# Tuning a nanobody against a Dysgonomonas phosphohydrolase

The surface covered by this nanobody was mostly helical, with leucines and small side chains lying among lysines, asparagines and acidic residues. It belonged to a metal-dependent HD superfamily phosphohydrolase from Dysgonomonas, of which the sequence here may represent a single domain.

Target sequence: MLKQLFTELVSNYSADNKLSVRLWNEIEINYRDAGRYYHDLNHIRKMYDELSQVKDQTEDWDAMLFALFYHDIIYHTKRMDNESESALLAAKRLNEIQHFQKDRINRCSVHILATKGHHKSLDNDTNLFIDADLSILGSESDVYKQYIKDIRREYFIYSDKEYAYGRKKALSNFLNMKQIFKTPHFLSRYEDQARKNIQEELDLLAV

Starting nanobody (VHH): EVQLVESGGGVVQPGGSLRLSCVASRIDVEDSLMAWYRQTPGNQRDWLATIIFNGFALYADSVKGRFTVSRDNAKNTVYLQMNSLRPEDTALYYCRDELDDYWGQGTLVTVSS

Structure prediction before any mutation:
Amino acid sequence: MLKQLFTELVSNYSADNKLSVRLWNEIEINYRDAGRYYHDLNHIRKMYDELSQVKDQTEDWDAMLFALFYHDIIYHTKRMDNESESALLAAKRLNEIQHFQKDRINRCSVHILATKGHHKSLDNDTNLFIDADLSILGSESDVYKQYIKDIRREYFIYSDKEYAYGRKKALSNFLNMKQIFKTPHFLSRYEDQARKNIQEELDLLAV
Amino acid sequence: EVQLVESGGGVVQPGGSLRLSCVASRIDVEDSLMAWYRQTPGNQRDWLATIIFNGFALYADSVKGRFTVSRDNAKNTVYLQMNSLRPEDTALYYCRDELDDYWGQGTLVTVSS
Repeated sequence: MLKQLFTELVSNYSADNKLSVRLWNEIEINYRDAGRYYHDLNHIRKMYDELSQVKDQTEDWDAMLFALFYHDIIYHTKRMDNESESALLAAKRLNEIQHFQKDRINRCSVHILATKGHHKSLDNDTNLFIDADLSILGSESDVYKQYIKDIRREYFIYSDKEYAYGRKKALSNFLNMKQIFKTPHFLSRYEDQARKNIQEELDLLAV
Repeated sequence: EVQLVESGGGVVQPGGSLRLSCVASRIDVEDSLMAWYRQTPGNQRDWLATIIFNGFALYADSVKGRFTVSRDNAKNTVYLQMNSLRPEDTALYYCRDELDDYWGQGTLVTVSS
């Protein structure tokens, strides 16, 4: 499903079938990389499902889809620049797609970079994108518990103390936001459960 | 072959400003993704800013609001305006062509009282 979705998306802008296959192969190999327990193709599918529920509210759906496939394509747990590296790779690869306009490439890069801090944007498409990225925070308790295990596994290189310190800071930043979710659909669906999930995780991380 | 030549580095006091230049040859900066990185000894190069298509600019959080990337297409030059400099901004600053993966030689910036 994801492969077909991506290759059909590229075909709207390029007749080069070898290009669409080559770009998909790069996407697939990165998201299947060893050590990805959460930031894999399942994350892409779940985020696609969330974005599809608000497709009619998006200004540029195809740019949202391109941003979706590229937003975590570079992911290294010791690095602070994953989102910038992913945004720049997206710009580089989308530039190879002959009829995909440069302003739309710029928009993809903005969406991807916004997933670093998840701060409210003036661009509603960006707000929908970051809300979908955060939807896991508002999941049912058992799904959230599996998510925190998967994230801990990805950060195996850090000691429990190091991990807890960084995780507590990130979670506290979310709780300090007036709204974790910026748009009505995601706010109404996920805000309350996300705050509950985050607080419960913080209580478990108490040191 | 593509050549990127950085200049404008030097010694400056905290709170000061510098403007770095990157002159490109054999590519048009207008048609590429031109970026600035910096590196301290023993560390990886850190991305700072990229000027992408149609003059749109992206910034790392660490420099947003203090640094501005721009370009002059007629001079085939990319600039990094650095304001409110801090001692932690001391580094070797590199220009990079992201599309063709070329790096300049770097220009040293030292922020010291």

All structures were computed, and every verdict on binding came from a predicted score for the interface, not from a measurement. Residues are numbered sequentially along each chain, without an antibody numbering scheme.

At the start, the binder's CDR2 loop lay across the target from Leu88 to Leu113, with binder Phe53 against target Ala91, Asn95, Lys102 and Ile105. Framework residue Trp47 and CDR3 residue Leu99 added contacts. Each design was made from, and compared with, the reference, meaning the leading sequence at that point. Substitutions always refer to the binder.

## Design 1: Phe56→Leu

Predicted binding was stronger with Phe56→Leu in CDR2. The phenylalanine had rested against target Asn106 and Val110, whereas leucine kept Val110 and reached Ser109 and Leu113. A branched aliphatic side chain may have fitted this stretch of helix more easily than a flat ring.

Other contacts moved too. Binder Asp31 gained a salt bridge to target Lys102, while binder Asn54 lost its hydrogen bond to target Asp103, so the benefit need not have been purely local. Leu56 was carried forward.

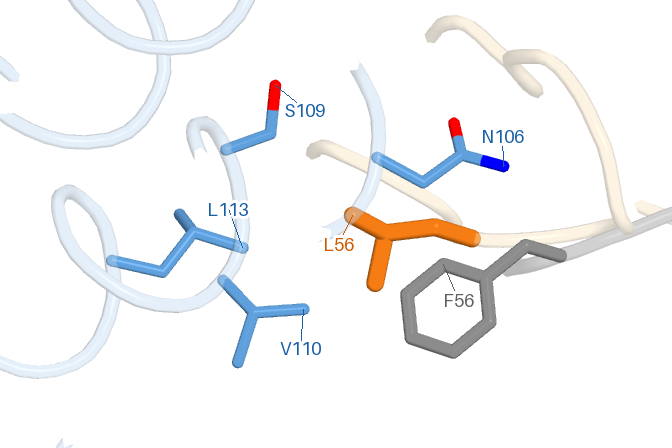
Phe56→Leu beside target Asn106, Ser109, Val110 and Leu113, with the old side chain in gray, the new one in orange and target residues in blue. Throughout, dashed lines are the polar contacts of just the one model drawn; the text goes by what most predictions agree on, which may be fewer bonds.

## Design 2: Asn54→Ser

Asn54→Ser, also in CDR2, was inferior by the score. Both side chains touched target Asn106, although the serine design lost the contact between binder Leu56 and target Val110. The shorter residue might have supported the loop less well, but the contacts at position 54 offered no explanation. Asparagine stayed.

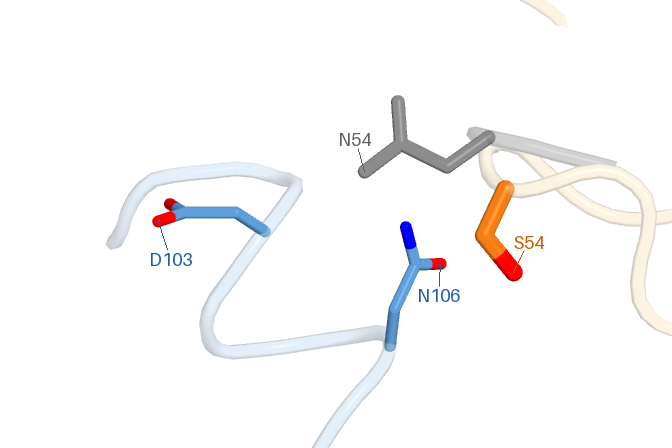
Asn54→Ser near target Asp103 and Asn106.

## Design 3: Leu58→Ile

The CDR2 substitution Leu58→Ile was predicted to be advantageous. Like leucine, isoleucine lay against target Leu88 and Leu113, but it exchanged Ala87 for Ser84. Binder Leu99 regained a contact with target Lys92, while Leu56 drew away from target Ser109 and Leu113.

These isomers are similarly hydrophobic and differ in where they branch, so shape was the likely source of the gain. This design became the reference.

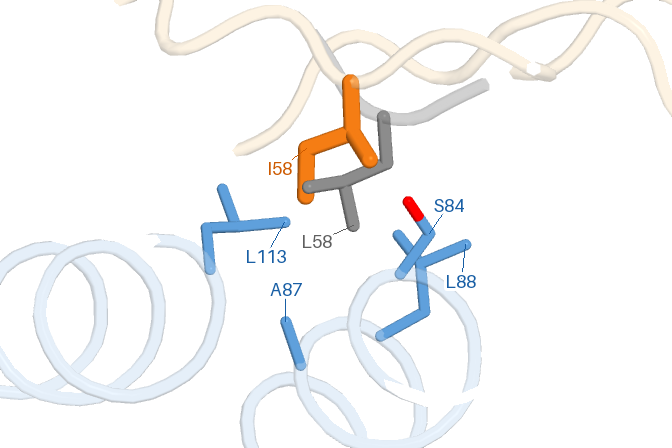
Leu58→Ile among target Ser84, Ala87, Leu88 and Leu113.

## Design 4: Ile52→Leu

With Ile52→Leu in CDR2, predicted binding was far weaker. Isoleucine had sat against target Asn106, while leucine only grazed Ser109. Binder Leu56 lost target Val110 and binder Leu99 lost target Lys92, and new contacts from framework Asp61 to target Met80 and Asp81 apparently did not compensate. In this sequence, moving the branch point seemed to disturb how the loop was seated. The reference kept Ile52.

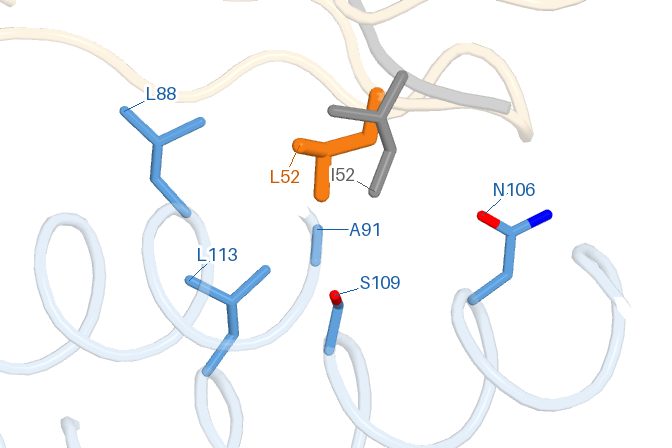
Ile52→Leu with target Leu88, Ala91, Asn106, Ser109 and Leu113.

## Design 5: Ile52→Leu/Ala57→Pro/Glu98→Tyr

The combination Ile52→Leu/Ala57→Pro/Glu98→Tyr was superior by the score. This time Leu52 kept the contact with target Asn106 and added Ser109. Position 57 had no lasting contact with the target as either alanine or proline, though proline could have stiffened CDR2.

In CDR3, Glu98 had only brushed target Lys92. Tyrosine spread across Leu88, Leu89 and Lys92 and formed a hydrogen bond to the Leu89 backbone. Framework Tyr37 also gained a hydrogen bond to target Glu85.

Leu52 alone had been strongly unfavorable, so its effect evidently depended on its company. No single substitution could be credited, and all three passed into the new reference.

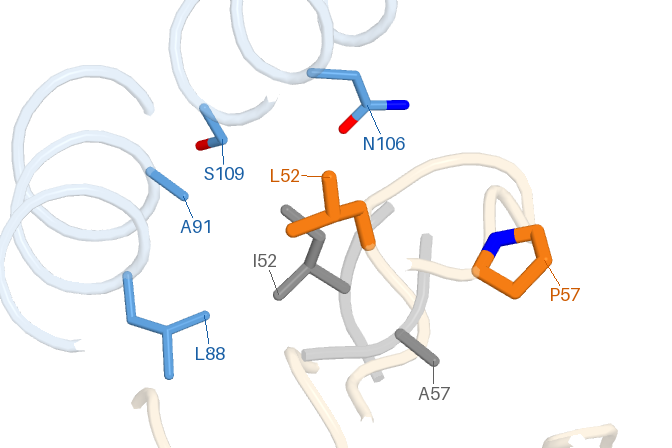
Ile52→Leu and Ala57→Pro, shown with target Leu88, Ala91, Asn106 and Ser109.

## Design 6: Tyr98→Phe

Tyr98→Phe was predicted to be tolerated, with essentially no change. The ring still covered target Leu88, Leu89 and Lys92, but without a hydroxyl it could not bond to the Leu89 backbone. That bond therefore appeared dispensable, although a new one from binder Gln44 to the backbone of target Lys78 may have offset its loss. Tyr98 remained in the reference.

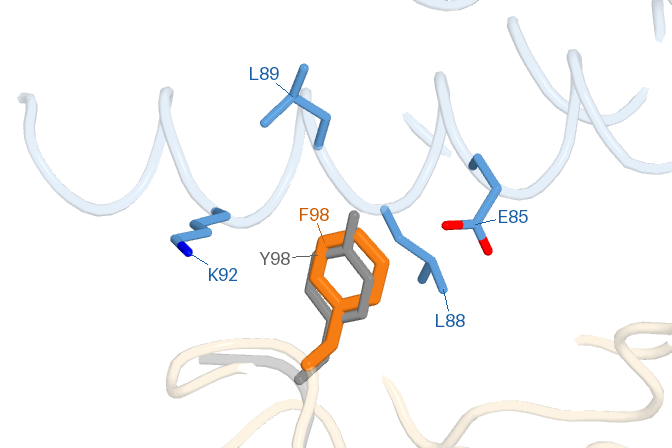
Tyr98→Phe next to target Glu85, Leu88, Leu89 and Lys92.

## Design 7: Leu52→His

Leu52→His weakened predicted binding. Where leucine had settled against target Asn106 and Ser109, histidine made only glancing contact with those residues and with Leu88 and Ala91. A flat, polar ring probably filled this partly hydrophobic space less well. Binder Gln44 gained hydrogen bonds to the target backbone at Lys78 and Met80, but the design was not adopted.

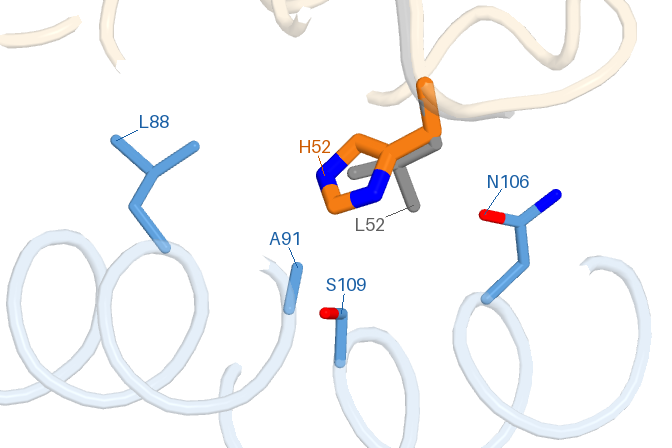
Leu52→His amid target Leu88, Ala91, Asn106 and Ser109.

## Design 8: Leu33→Phe/Leu52→Tyr/Tyr59→Val

Together, Leu33→Phe/Leu52→Tyr/Tyr59→Val were predicted to be highly damaging. In CDR1, Phe33 extended the original contact with target Ala91 to Leu88 and Lys92. Tyr52 gave up Asn106 and met Leu88, Ala91, Ser109 and Leu113, while Val59 lost the faint touch that Tyr59 had made with Leu113.

Both new rings bore on the same target residues, Leu88 and Ala91, so crowding was plausible, although the blame could not be divided. Touching more of the target had not helped, and the reference stood.

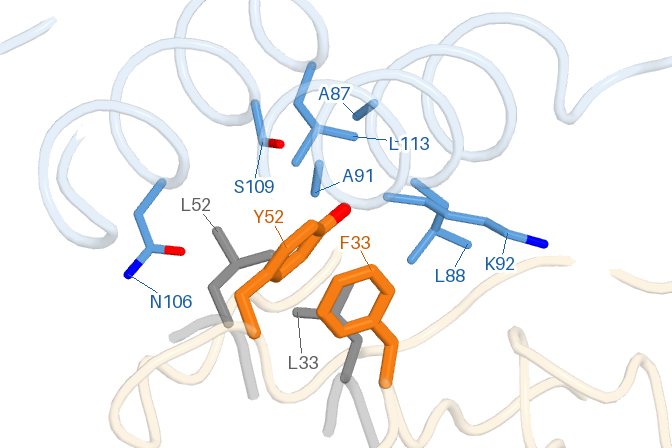
Leu52→Tyr and Leu33→Phe, with target residues including Leu88, Ala91, Lys92, Ser109 and Leu113.

## Design 9: Tyr59→Phe

Predicted binding was about the same after Tyr59→Phe. At this end of CDR2, either ring merely skimmed target Leu113, suggesting that the hydroxyl did little for the interface. Tyrosine was retained.

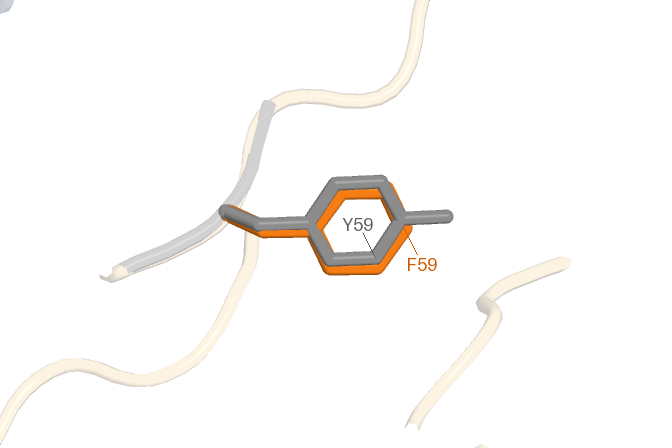
Tyr59→Phe, with no target residue near enough to be drawn.

## Design 10: Tyr98→Ala

Tyr98→Ala came out level with the reference by the score. Alanine still touched target Leu88, but the contacts with Leu89 and Lys92 disappeared, along with the backbone hydrogen bond. Despite its broad footprint, the ring was apparently not needed, which cautioned against attributing the gain in design 5 to its contacts. The reference did not change.

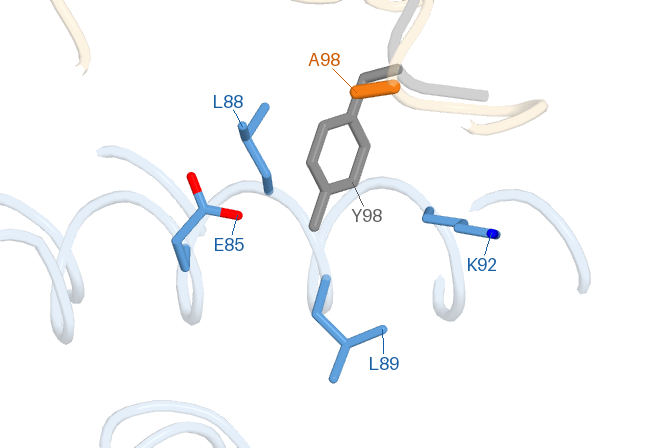
Tyr98→Ala alongside target Glu85, Leu88, Leu89 and Lys92.

## Design 11: Leu33→Asn/Tyr59→Trp/Tyr98→Asp

Leu33→Asn/Tyr59→Trp/Tyr98→Asp proved far inferior by the score. The binder could not be placed reliably on the target, so the new side chains had no contacts worth interpreting. Chemically, the design put a polar amide where Leu33 had met target Ala91, enlarged a peripheral ring, and brought a negative charge to a position near target Leu88 and Glu85. Any of these could have contributed, and none was kept.

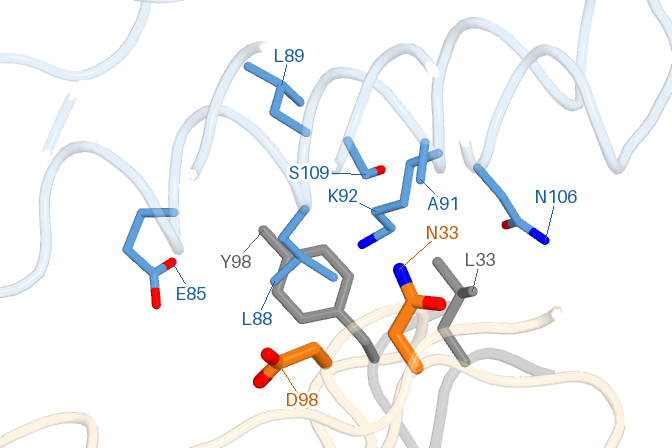
Tyr98→Asp and Leu33→Asn, with target residues including Glu85, Leu88, Ala91 and Lys92.

## Design 12: Asp28→Ile/Asn54→Leu/Tyr98→Glu

For Asp28→Ile/Asn54→Leu/Tyr98→Glu, predicted binding was much weaker. Position 28 in CDR1 stayed clear of the target. Leu54 touched target Asp103 and Asn106 but could not form the hydrogen bond that Asn54 made to Asp103 in this reference. Glu98 formed a salt bridge with target Lys92 while losing Leu88 and Leu89.

The whole binder shifted, breaking the bond from its Tyr37 to target Glu85 and parting its Trp47 from target Leu113. Glu98 had been present in earlier references, so it could not simply be blamed, and placing leucine against an aspartate may also have been costly. The design was set aside.

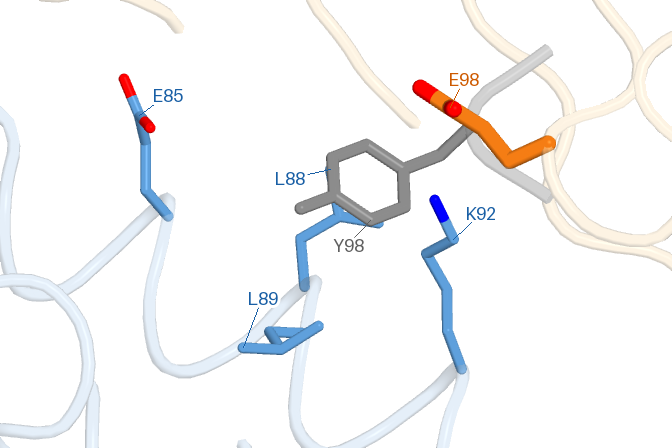
Tyr98→Glu facing target Glu85, Leu88, Leu89 and Lys92.

## Design 13: Phe53→Leu

Phe53→Leu in CDR2 was predicted to be damaging. Leucine preserved the contacts with target Asn95, Lys102 and Ile105, as well as the hydrogen bond from the binder's backbone to Asn106, but it no longer reached Ala91. The larger ring probably filled this site more completely, and Phe53 was kept.

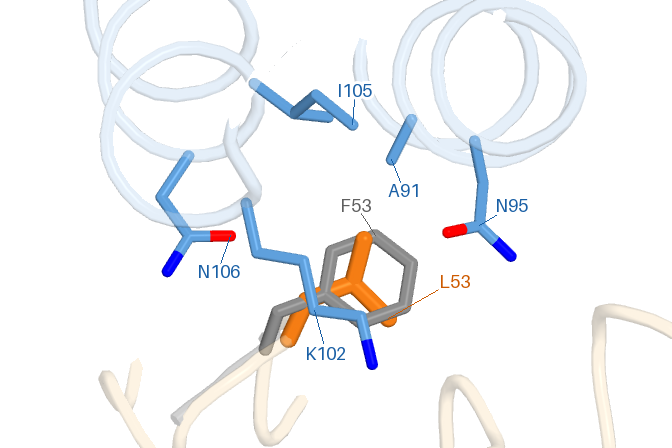
Phe53→Leu surrounded by target Ala91, Asn95, Lys102, Ile105 and Asn106.

## Design 14: Leu56→Tyr

Leu56→Tyr made little difference to predicted binding. Leucine in this reference rested on target Asn106, whereas tyrosine leaned on Val110. A ring was thus acceptable here, suggesting that leucine's earlier advantage over phenylalanine reflected that sequence or that particular ring, and no general objection to aromatics. Leu56 stayed.

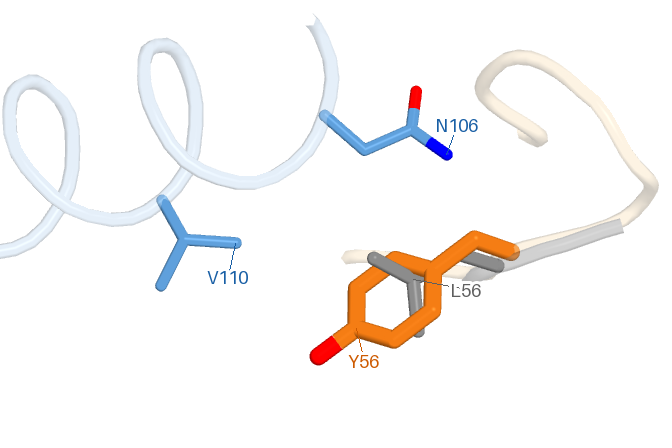
Leu56→Tyr by target Asn106 and Val110.

## Design 15: Tyr98→Lys

By the score, Tyr98→Lys was markedly inferior. Lysine formed a salt bridge with target Glu85 and still touched Leu88, but lost Leu89 and Lys92. Alanine had lost those contacts without penalty, so the charge was the likelier problem. It may have been repelled by target Lys92, or competed with binder Arg96, which paired with Glu85 in the reference. The substitution was dropped.

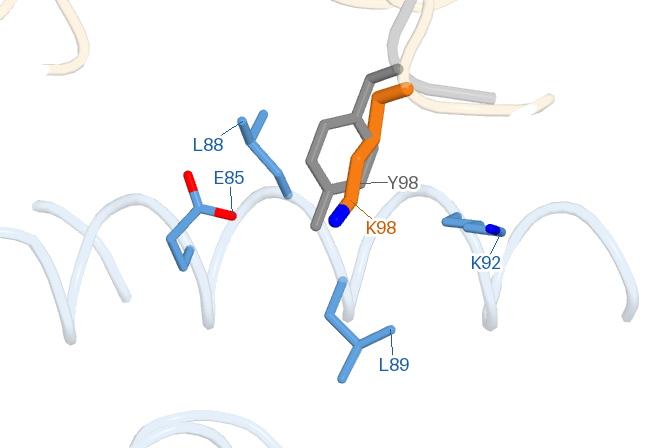
Tyr98→Lys close to target Glu85, Leu88, Leu89 and Lys92.

## The final design

Design 5 was the best overall, carrying Ile52→Leu/Phe56→Leu/Ala57→Pro/Leu58→Ile/Glu98→Tyr. Its predicted binding was far stronger than that of the starting nanobody, and its interface was modelled with confidence.

Final sequence: EVQLVESGGGVVQPGGSLRLSCVASRIDVEDSLMAWYRQTPGNQRDWLATILFNGLPIYADSVKGRFTVSRDNAKNTVYLQMNSLRPEDTALYYCRDYLDDYWGQGTLVTVSS

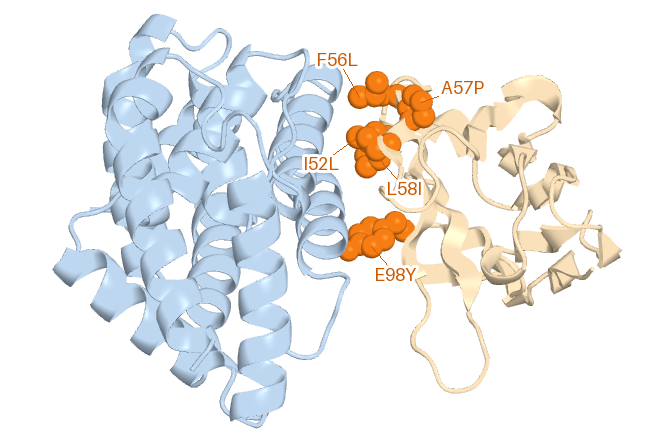
The final complex, with the target in pale blue, the binder in pale orange and side chains that differ from the start as orange spheres.

## What this target wants from a binder

The predictions favored an interface built around CDR2, with a phenylalanine ring at binder position 53 spanning target Ala91, Asn95, Lys102 and Ile105. They preferred asparagine at 54, near target Asp103, and isoleucine at 58, against target Leu113. Position 52 suited an aliphatic residue beside target Asn106, with leucine favored only alongside Pro57 and Tyr98. Position 56 accepted leucine or tyrosine.

Around that loop, the model placed binder Leu33, Trp47 and Thr50 on the target helices, Tyr37 and Arg96 at target Glu85, and Leu99 at target Lys92, though none was tested individually. Position 98 accepted uncharged residues from alanine to tyrosine, and position 59 took tyrosine or phenylalanine.

The predictions argued against leucine at 53, serine at 54, histidine at 52 and lysine at 98, and, less conclusively, against paired rings at 33 and 52 or an acid at 98. On this surface they favored a well-fitting shape, while extra contacts or a new salt bridge were no guarantee of stronger predicted binding.